# Shaping a nanobody against a Nocardia anti-anti-sigma factor

Target, a Nocardia anti-anti-sigma factor (possibly one domain): MRAEGLPVHGCAGVRAVVDRDCGGECVVVWVSGEVDLCGASDFAAAIAAAQWPARRSGRMVIDLRTLSLFGAAGLHVLADIQRWCARERVRLWILADGAAVIGPLRATGLDNHLCVVGGTRPRSGG

Starting nanobody: QVQLVESGGGLVQVGGSLRLSCVVSGSISSNNVLGWYRQAPGKRREMVADIFNDGFKIYAGSVKGRFTISRDNAKKTSYLQMNNVKPEDTGVYYCRLDDSDSYWGQGTQVTVSS

Backbone model:
Amino acid sequence: MRAEGLPVHGCAGVRAVVDRDCGGECVVVWVSGEVDLCGASDFAAAIAAAQWPARRSGRMVIDLRTLSLFGAAGLHVLADIQRWCARERVRLWILADGAAVIGPLRATGLDNHLCVVGGTRPRSGG
Amino acid sequence: QVQLVESGGGLVQVGGSLRLSCVVSGSISSNNVLGWYRQAPGKRREMVADIFNDGFKIYAGSVKGRFTISRDNAKKTSYLQMNNVKPEDTGVYYCRLDDSDSYWGQGTQVTVSS
């Protein structure tokens, strides 16, 4: 039986937008949706598109504040870009909000190698 | 115990200007972002602008060229200068601090009237 009655975990995917309009001072990668096994390639592609502009500006911001899921494949992508940024002397910021992203970062210790801002504290207005 | 208090909201005519302020009390970590968000009736809270501790700024596309975020680290204050306001700018404006945790203010109402 085809799985039409089961939840479809298709790659609803990652929507990622590379924004270079920071007055030449930064590249921002805006990321929403779910970065799981399926979405990780789109996530990696967006970051790859941002690398050249970020090398020129000296700063990359990856905004994960609207992600609903961040799995192991996404963590590998972040680990790779962290190493690239360190090698190329690009300042990397990770904007995160809530347990879906911060939890995996802390559980693996990757947050110790990244500049992560944001918390998991319950939000009254969110 | 970090607290954020917004002020400066009110009624403003289309095309006018308004300046919002947010004062942070308590300790702020060295790596931090101060931001402004807004929420119109029936809509999700959306990011408006962020300013990093070193002065780097990010704006939502809908406000670029019209709004300016700034900060005074000595006063632990962020400002949102709103110019050429539009009806769609109406909403509750919230200050936010992100460091090792996240904090919100209570909000200040901005109403753009024609």

The target site combines strand residues such as Trp30, Val61, Trp93, Leu95 and Val117 with loops bearing Glu25, Arg65 and Arg121. Structures and binding outcomes here are all computed, not measured. Numbering runs sequentially along each chain, not by an antibody scheme. Each mutant is made from the reference, the best nanobody so far, and compared with it.

## 1. p.Asp98Leu

Q: Asp98 in CDR3 lies against target Val117 and Gly118. What does leucine do here?

A: Predicted affinity is far higher, and this becomes the reference. Leu98 touches the same pair, probably suiting that nonpolar surface better than a charge, although two hydrogen bonds disappear elsewhere.

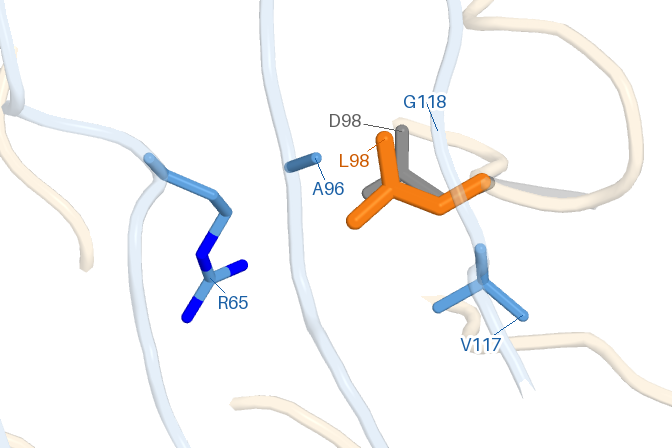
Mutation p.Asp98Leu (old side chain gray, new orange) beside target Arg65, Val117 and Gly118 (blue). The close-ups each come from a single predicted structure, whose polar contacts are dashed; some don't hold up in repeat predictions, and the text doesn't count them.

## 2. p.Phe56Glu

Q: Phe56 in CDR2 contacts target Cys22, Glu25, Cys26 and Arg59. Can glutamate stand in?

A: It comes out far behind in the prediction, with no reliable pose. Losing nonpolar contact and bringing an acid near target Glu25 may both hurt.

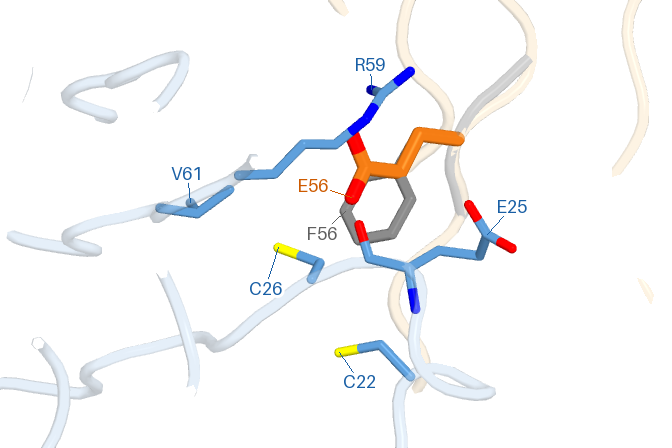
Mutation p.Phe56Glu overlaid on the reference pose, near target Glu25, Cys26 and Arg59.

## 3. p.Phe56Leu

Q: How does leucine fare in place of that same ring?

A: It is predicted to improve binding and becomes the reference. Leu56 keeps target Glu25, Cys26 and Arg59 but leaves Cys22. A somewhat smaller hydrophobic group perhaps fits more comfortably.

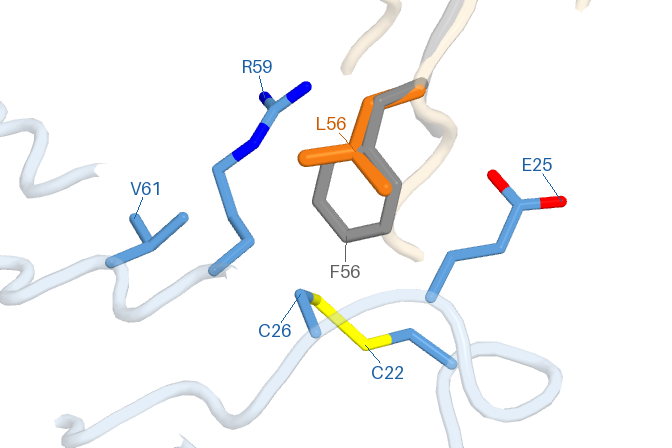
Mutation p.Phe56Leu with target Cys22, Glu25, Cys26 and Arg59.

## 4. p.Asn31Ile

Q: Asn31 in CDR1 rests on target Trp93 and Cys115. What follows from isoleucine?

A: Predicted binding is about unchanged, so the reference stays. Ile31 finds no stable partner, suggesting that the asparagine's contacts contribute little.

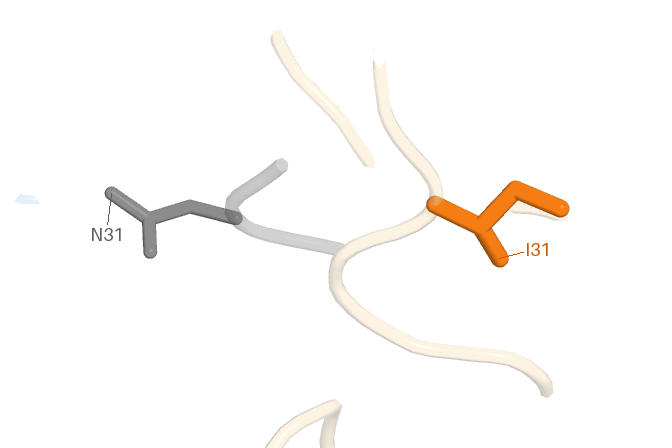
Mutation p.Asn31Ile, old nanobody overlaid on the new pose, with no target residue within drawing range.

## 5. p.Arg96Lys + p.Ser102Tyr + p.Tyr103Leu

Q: In CDR3, Arg96 pairs with target Asp97 near Arg65, Ser102 grazes target Asp97, Gly119 and Arg121, and Tyr103 leans on Arg121. What if all three change?

A: The mutant is a much poorer predicted binder. Lys96 keeps the salt bridge, while Tyr102 and Leu103 add contacts along target Thr120 to Arg123. CDR1 loses target Trp93 and Cys115, a possible cost that cannot be traced to one mutation.

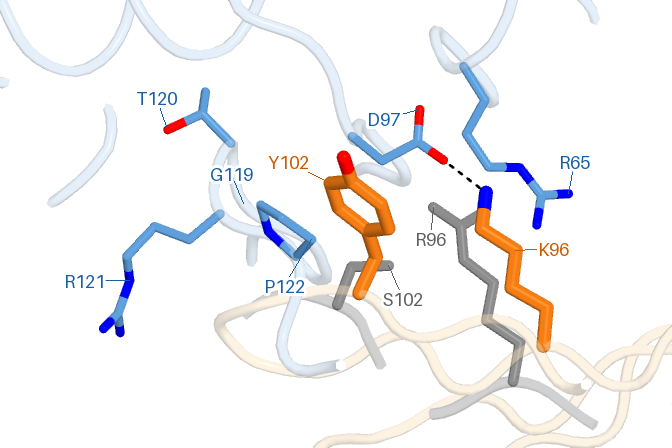
Mutations p.Arg96Lys + p.Ser102Tyr with target Arg65, Asp97 and Arg121.

## 6. p.Asp54Glu

Q: Asp54 in CDR2 forms salt bridges with target Arg59 and Arg91. Does a longer acid matter?

A: The prediction is essentially level, and the reference stands. Glu54 keeps Arg91 and trades Arg59 for contact with target Trp93, apparently an even exchange.

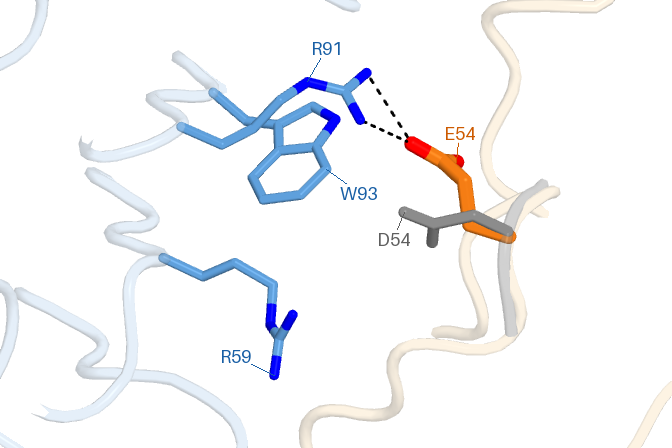
Mutation p.Asp54Glu with target Arg59, Arg91 and Trp93.

## 7. p.Asp50Trp

Q: Asp50 in CDR2 makes a salt bridge with target Arg65. How does tryptophan compare?

A: It is predicted to impair binding severely, and no trustworthy pose emerges. Losing the charge pair is a likely cause, and bulk may add to it.

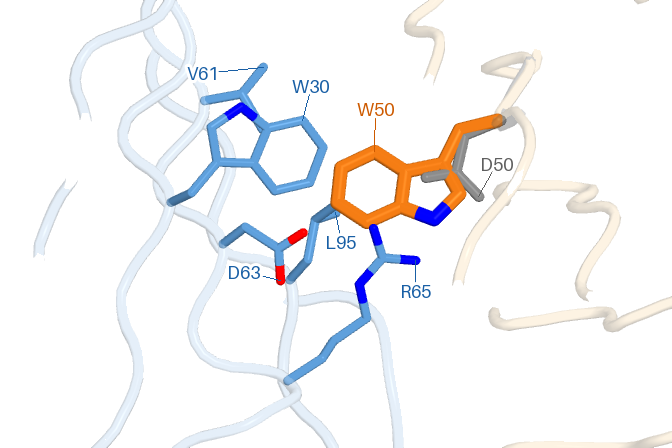
Mutation p.Asp50Trp overlaid on the reference pose, near target Trp30, Arg65 and Leu95.

## 8. p.Leu56Ala + p.Tyr59Val + p.Asp99Asn

Q: Leu56 contacts target Glu25, Cys26 and Arg59, Tyr59 brushes target Trp30, and Asp99 hydrogen-bonds to target Gly118, backbone to backbone. How does this trio fare?

A: Predicted affinity is far lower. Asn99 retains the bond, but Ala56 hardly reaches the target, Val59 has no lasting contact, and Leu98 leaves target Val117. Reduced packing may be responsible, though no mutation is isolated.

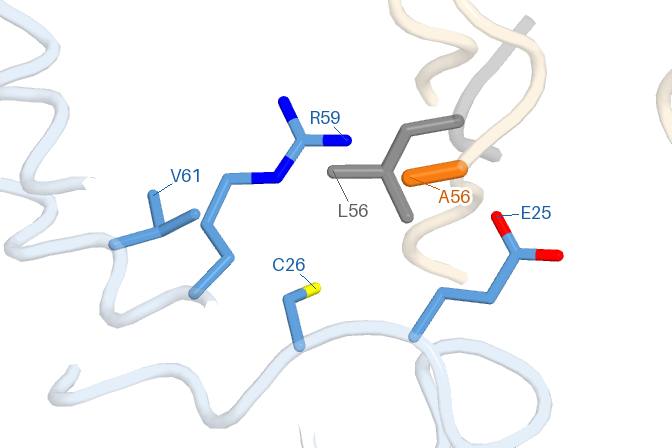
Mutation p.Leu56Ala with target Glu25, Cys26 and Arg59.

## 9. p.Asn32Tyr

Q: Asn32 in CDR1 only skims target Trp93 and Val117. What does a ring change?

A: Predicted binding hardly moves, and the mutation is not kept. Tyr32 touches the same residues just as lightly, so this position seems peripheral.

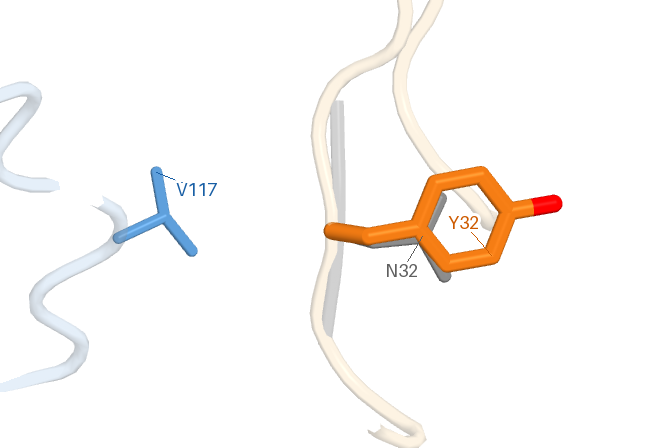
Mutation p.Asn32Tyr beside target Val117.

## 10. p.Asp50Thr

Q: Can small, polar threonine replace Asp50 opposite target Arg65?

A: It is predicted to weaken binding greatly, again without a dependable pose. With small and large replacements both faring badly, the missing charge is the likelier explanation.

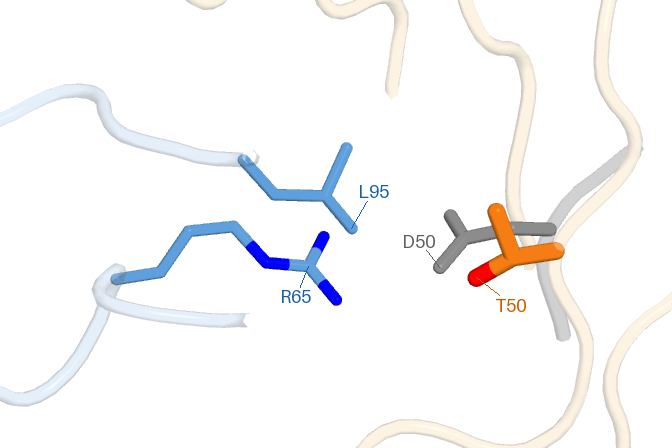
Mutation p.Asp50Thr with target Arg65 and Leu95.

## 11. p.Val33Gln

Q: Val33 in CDR1 sits against target Trp93. What happens with glutamine?

A: The mutant falls far behind in the prediction. The nanobody adopts another pose, with Gln33 just grazing target Cys115. A longer, polar side chain probably fits poorly beside the tryptophan.

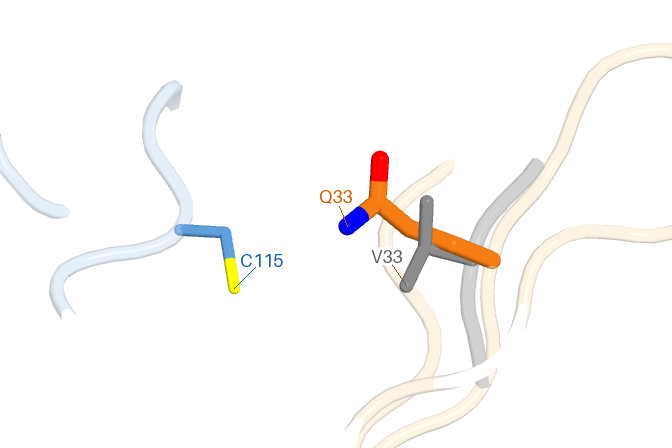
Mutation p.Val33Gln near target Cys115, old nanobody overlaid on the new pose.

## 12. p.Leu98Phe

Q: Leu98 now contacts target Arg65, Val117 and Gly118. How does phenylalanine do?

A: It is a poorer predicted binder. Phe98 keeps those partners and adds target Asp97, so the contacts do not explain the drop. The ring may simply fit less well.

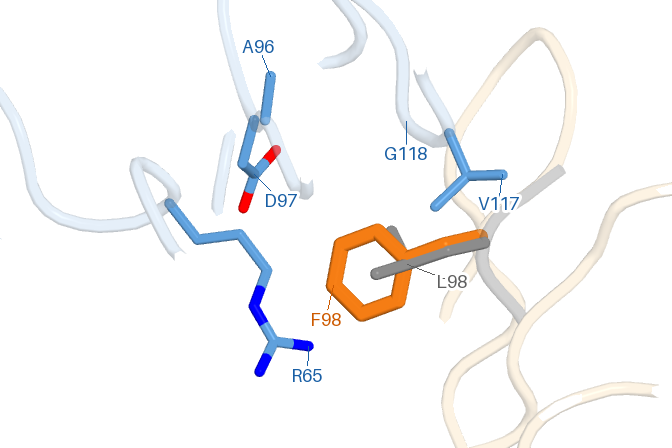
Mutation p.Leu98Phe with target Arg65, Asp97, Val117 and Gly118.

## 13. p.Asn31Ile + p.Asp54Glu + p.Asp99Gly

Q: Asn31 touches target Trp93 and Cys115, Asp54 pairs with target Arg59 and Arg91, and Asp99 bonds to target Gly118. What do these mutations do together?

A: They are predicted to strengthen binding, and all three enter the reference. Ile31 touches Cys115, Glu54 holds Arg91, Glu54 and Leu56 both reach Trp93, and Gly99 preserves the backbone bond. The first two mutations are neutral alone, so the gain could come from glycine or from the combination.

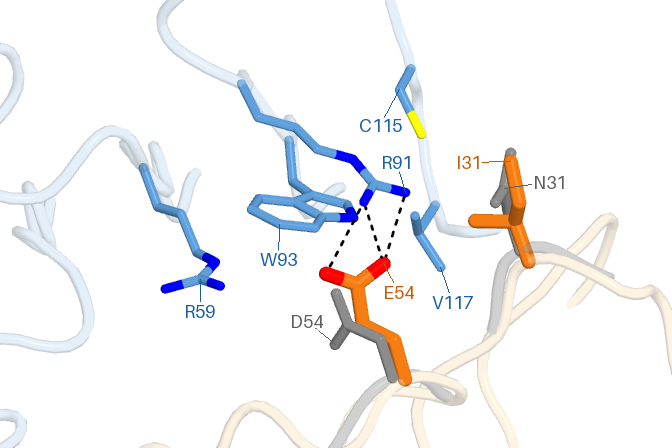
Mutations p.Asn31Ile + p.Asp54Glu with target Arg91, Trp93 and Cys115.

## 14. p.Phe52Ile

Q: Phe52 in CDR2 nestles against target Val61, Trp93 and Leu95. What is the effect of isoleucine?

A: Predicted affinity is much lower. Ile52 reaches only Trp93, the pose shifts, and Glu54 loses target Arg91 and Trp93. The ring seems necessary to span this hydrophobic patch.

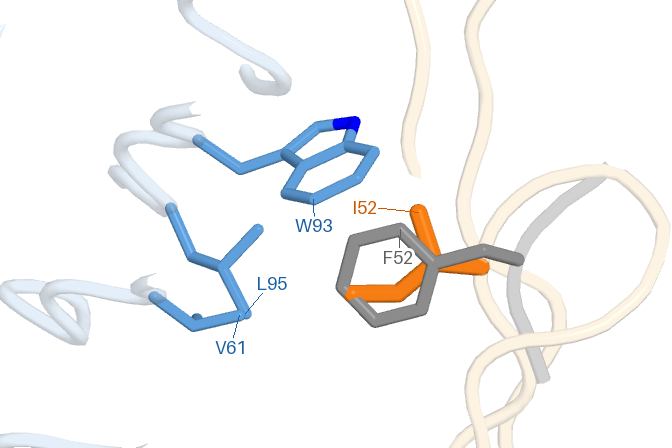
Mutation p.Phe52Ile with target Val61, Trp93 and Leu95.

## 15. p.Phe52Val

Q: And valine in place of Phe52, on the same patch?

A: This too comes out far behind in the prediction. Val52 makes no consistent contact, suggesting that hydrophobicity without reach is insufficient.

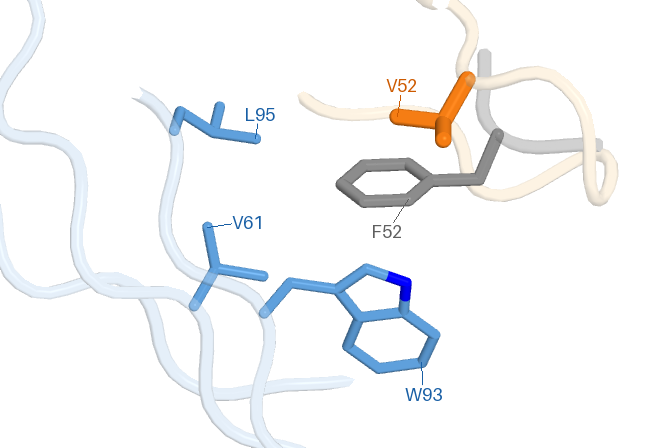
Mutation p.Phe52Val with target Val61, Trp93 and Leu95.

## 16. p.Asn32Ser + p.Leu56Val + p.Ser102Ala

Q: Leu56 contacts target Glu25, Cys26 and Trp93, while Asn32 grazes target Val117 and Ser102 grazes target Gly119 and Arg121. What if all three shrink?

A: The set is predicted to impair binding sharply. Val56 keeps only Cys26, Ser32 and Ala102 remain marginal, and Asp101 loses its hydrogen bonds to the target backbone. Shortening position 56 is a plausible but unisolated cause.

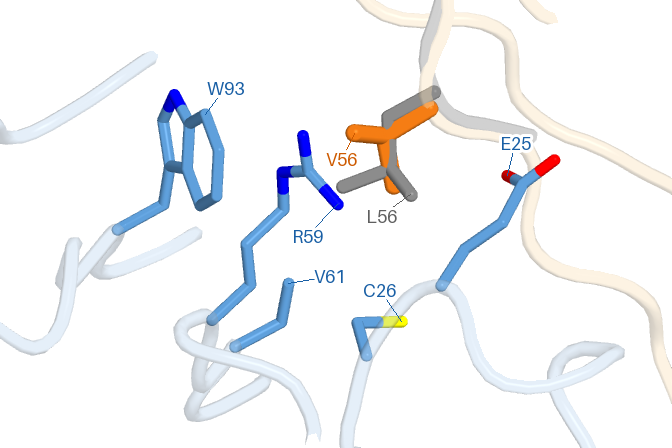
Mutation p.Leu56Val with target Glu25, Cys26 and Trp93.

## 17. p.Ile31Leu + p.Asp50Asn + p.Asp101Asn

Q: Ile31 touches target Cys115, Asp50 pairs with target Arg65, and Asp101 hydrogen-bonds to the backbone of target Thr120 and Arg121. How do similar-sized replacements fare?

A: The result is a far poorer predicted binder with no credible pose. Neutralizing Asp50 would fit the earlier results there, but the other mutations may contribute.

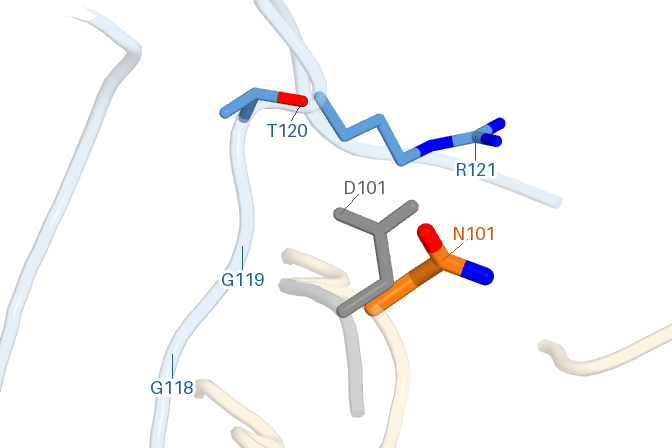
Mutation p.Asp101Asn overlaid on the reference pose, near target Thr120 and Arg121.

## 18. p.Tyr59Phe + p.Leu98Lys + p.Asp101Glu

Q: Tyr59 brushes target Trp30, Leu98 lies on target Arg65, Val117 and Gly118, and Asp101 holds target Thr120 and Arg121. What does this combination do?

A: Predicted affinity is far lower, and the pose is uncertain. Lys98 may bring an unwelcome positive charge beside Arg65, though the three effects cannot be separated.

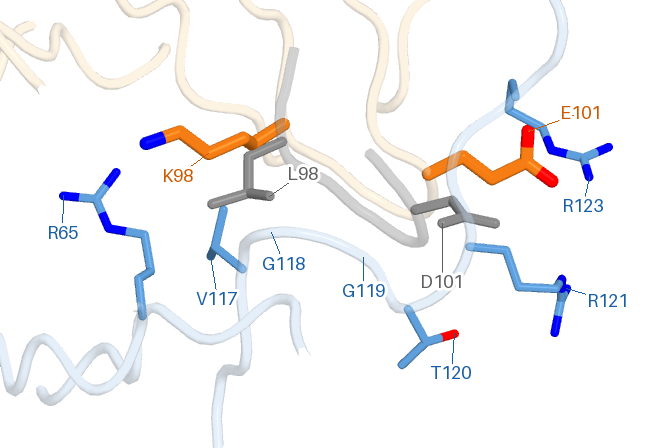
Mutations p.Leu98Lys + p.Asp101Glu with target Arg65, Val117 and Arg121.

## What this target wants

The best design is mutant 13, carrying p.Asn31Ile + p.Asp54Glu + p.Phe56Leu + p.Asp98Leu + p.Asp99Gly. It is a far better predicted binder than the start, with a confidently modelled interface.

Final nanobody: QVQLVESGGGLVQVGGSLRLSCVVSGSISSINVLGWYRQAPGKRREMVADIFNEGLKIYAGSVKGRFTISRDNAKKTSYLQMNNVKPEDTGVYYCRLLGSDSYWGQGTQVTVSS

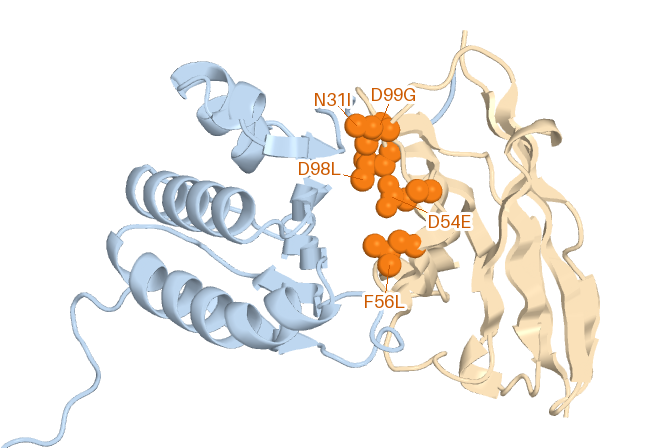
The final complex, target pale blue and nanobody pale orange, with changed side chains as orange spheres.

The predictions favor aspartate at nanobody position 50 facing target Arg65, and phenylalanine at 52 spanning target Val61, Trp93 and Leu95. They favor leucine over phenylalanine or an acid both at 56, against target Glu25 and Cys26, and at 98, against target Val117 and Gly118. Valine is preferred to glutamine at 33.

Either acid serves at nanobody position 54 opposite target Arg91, and 31 and 32 tolerate the single changes tried. Position 99 bonds through its backbone, so glycine suffices. Asp101 appears worth keeping, though it never changes alone.

The predictions argue against removing the charge at 50, shrinking 52 or putting charges on the nonpolar contacts, and extra contacts alone do not make a better predicted binder.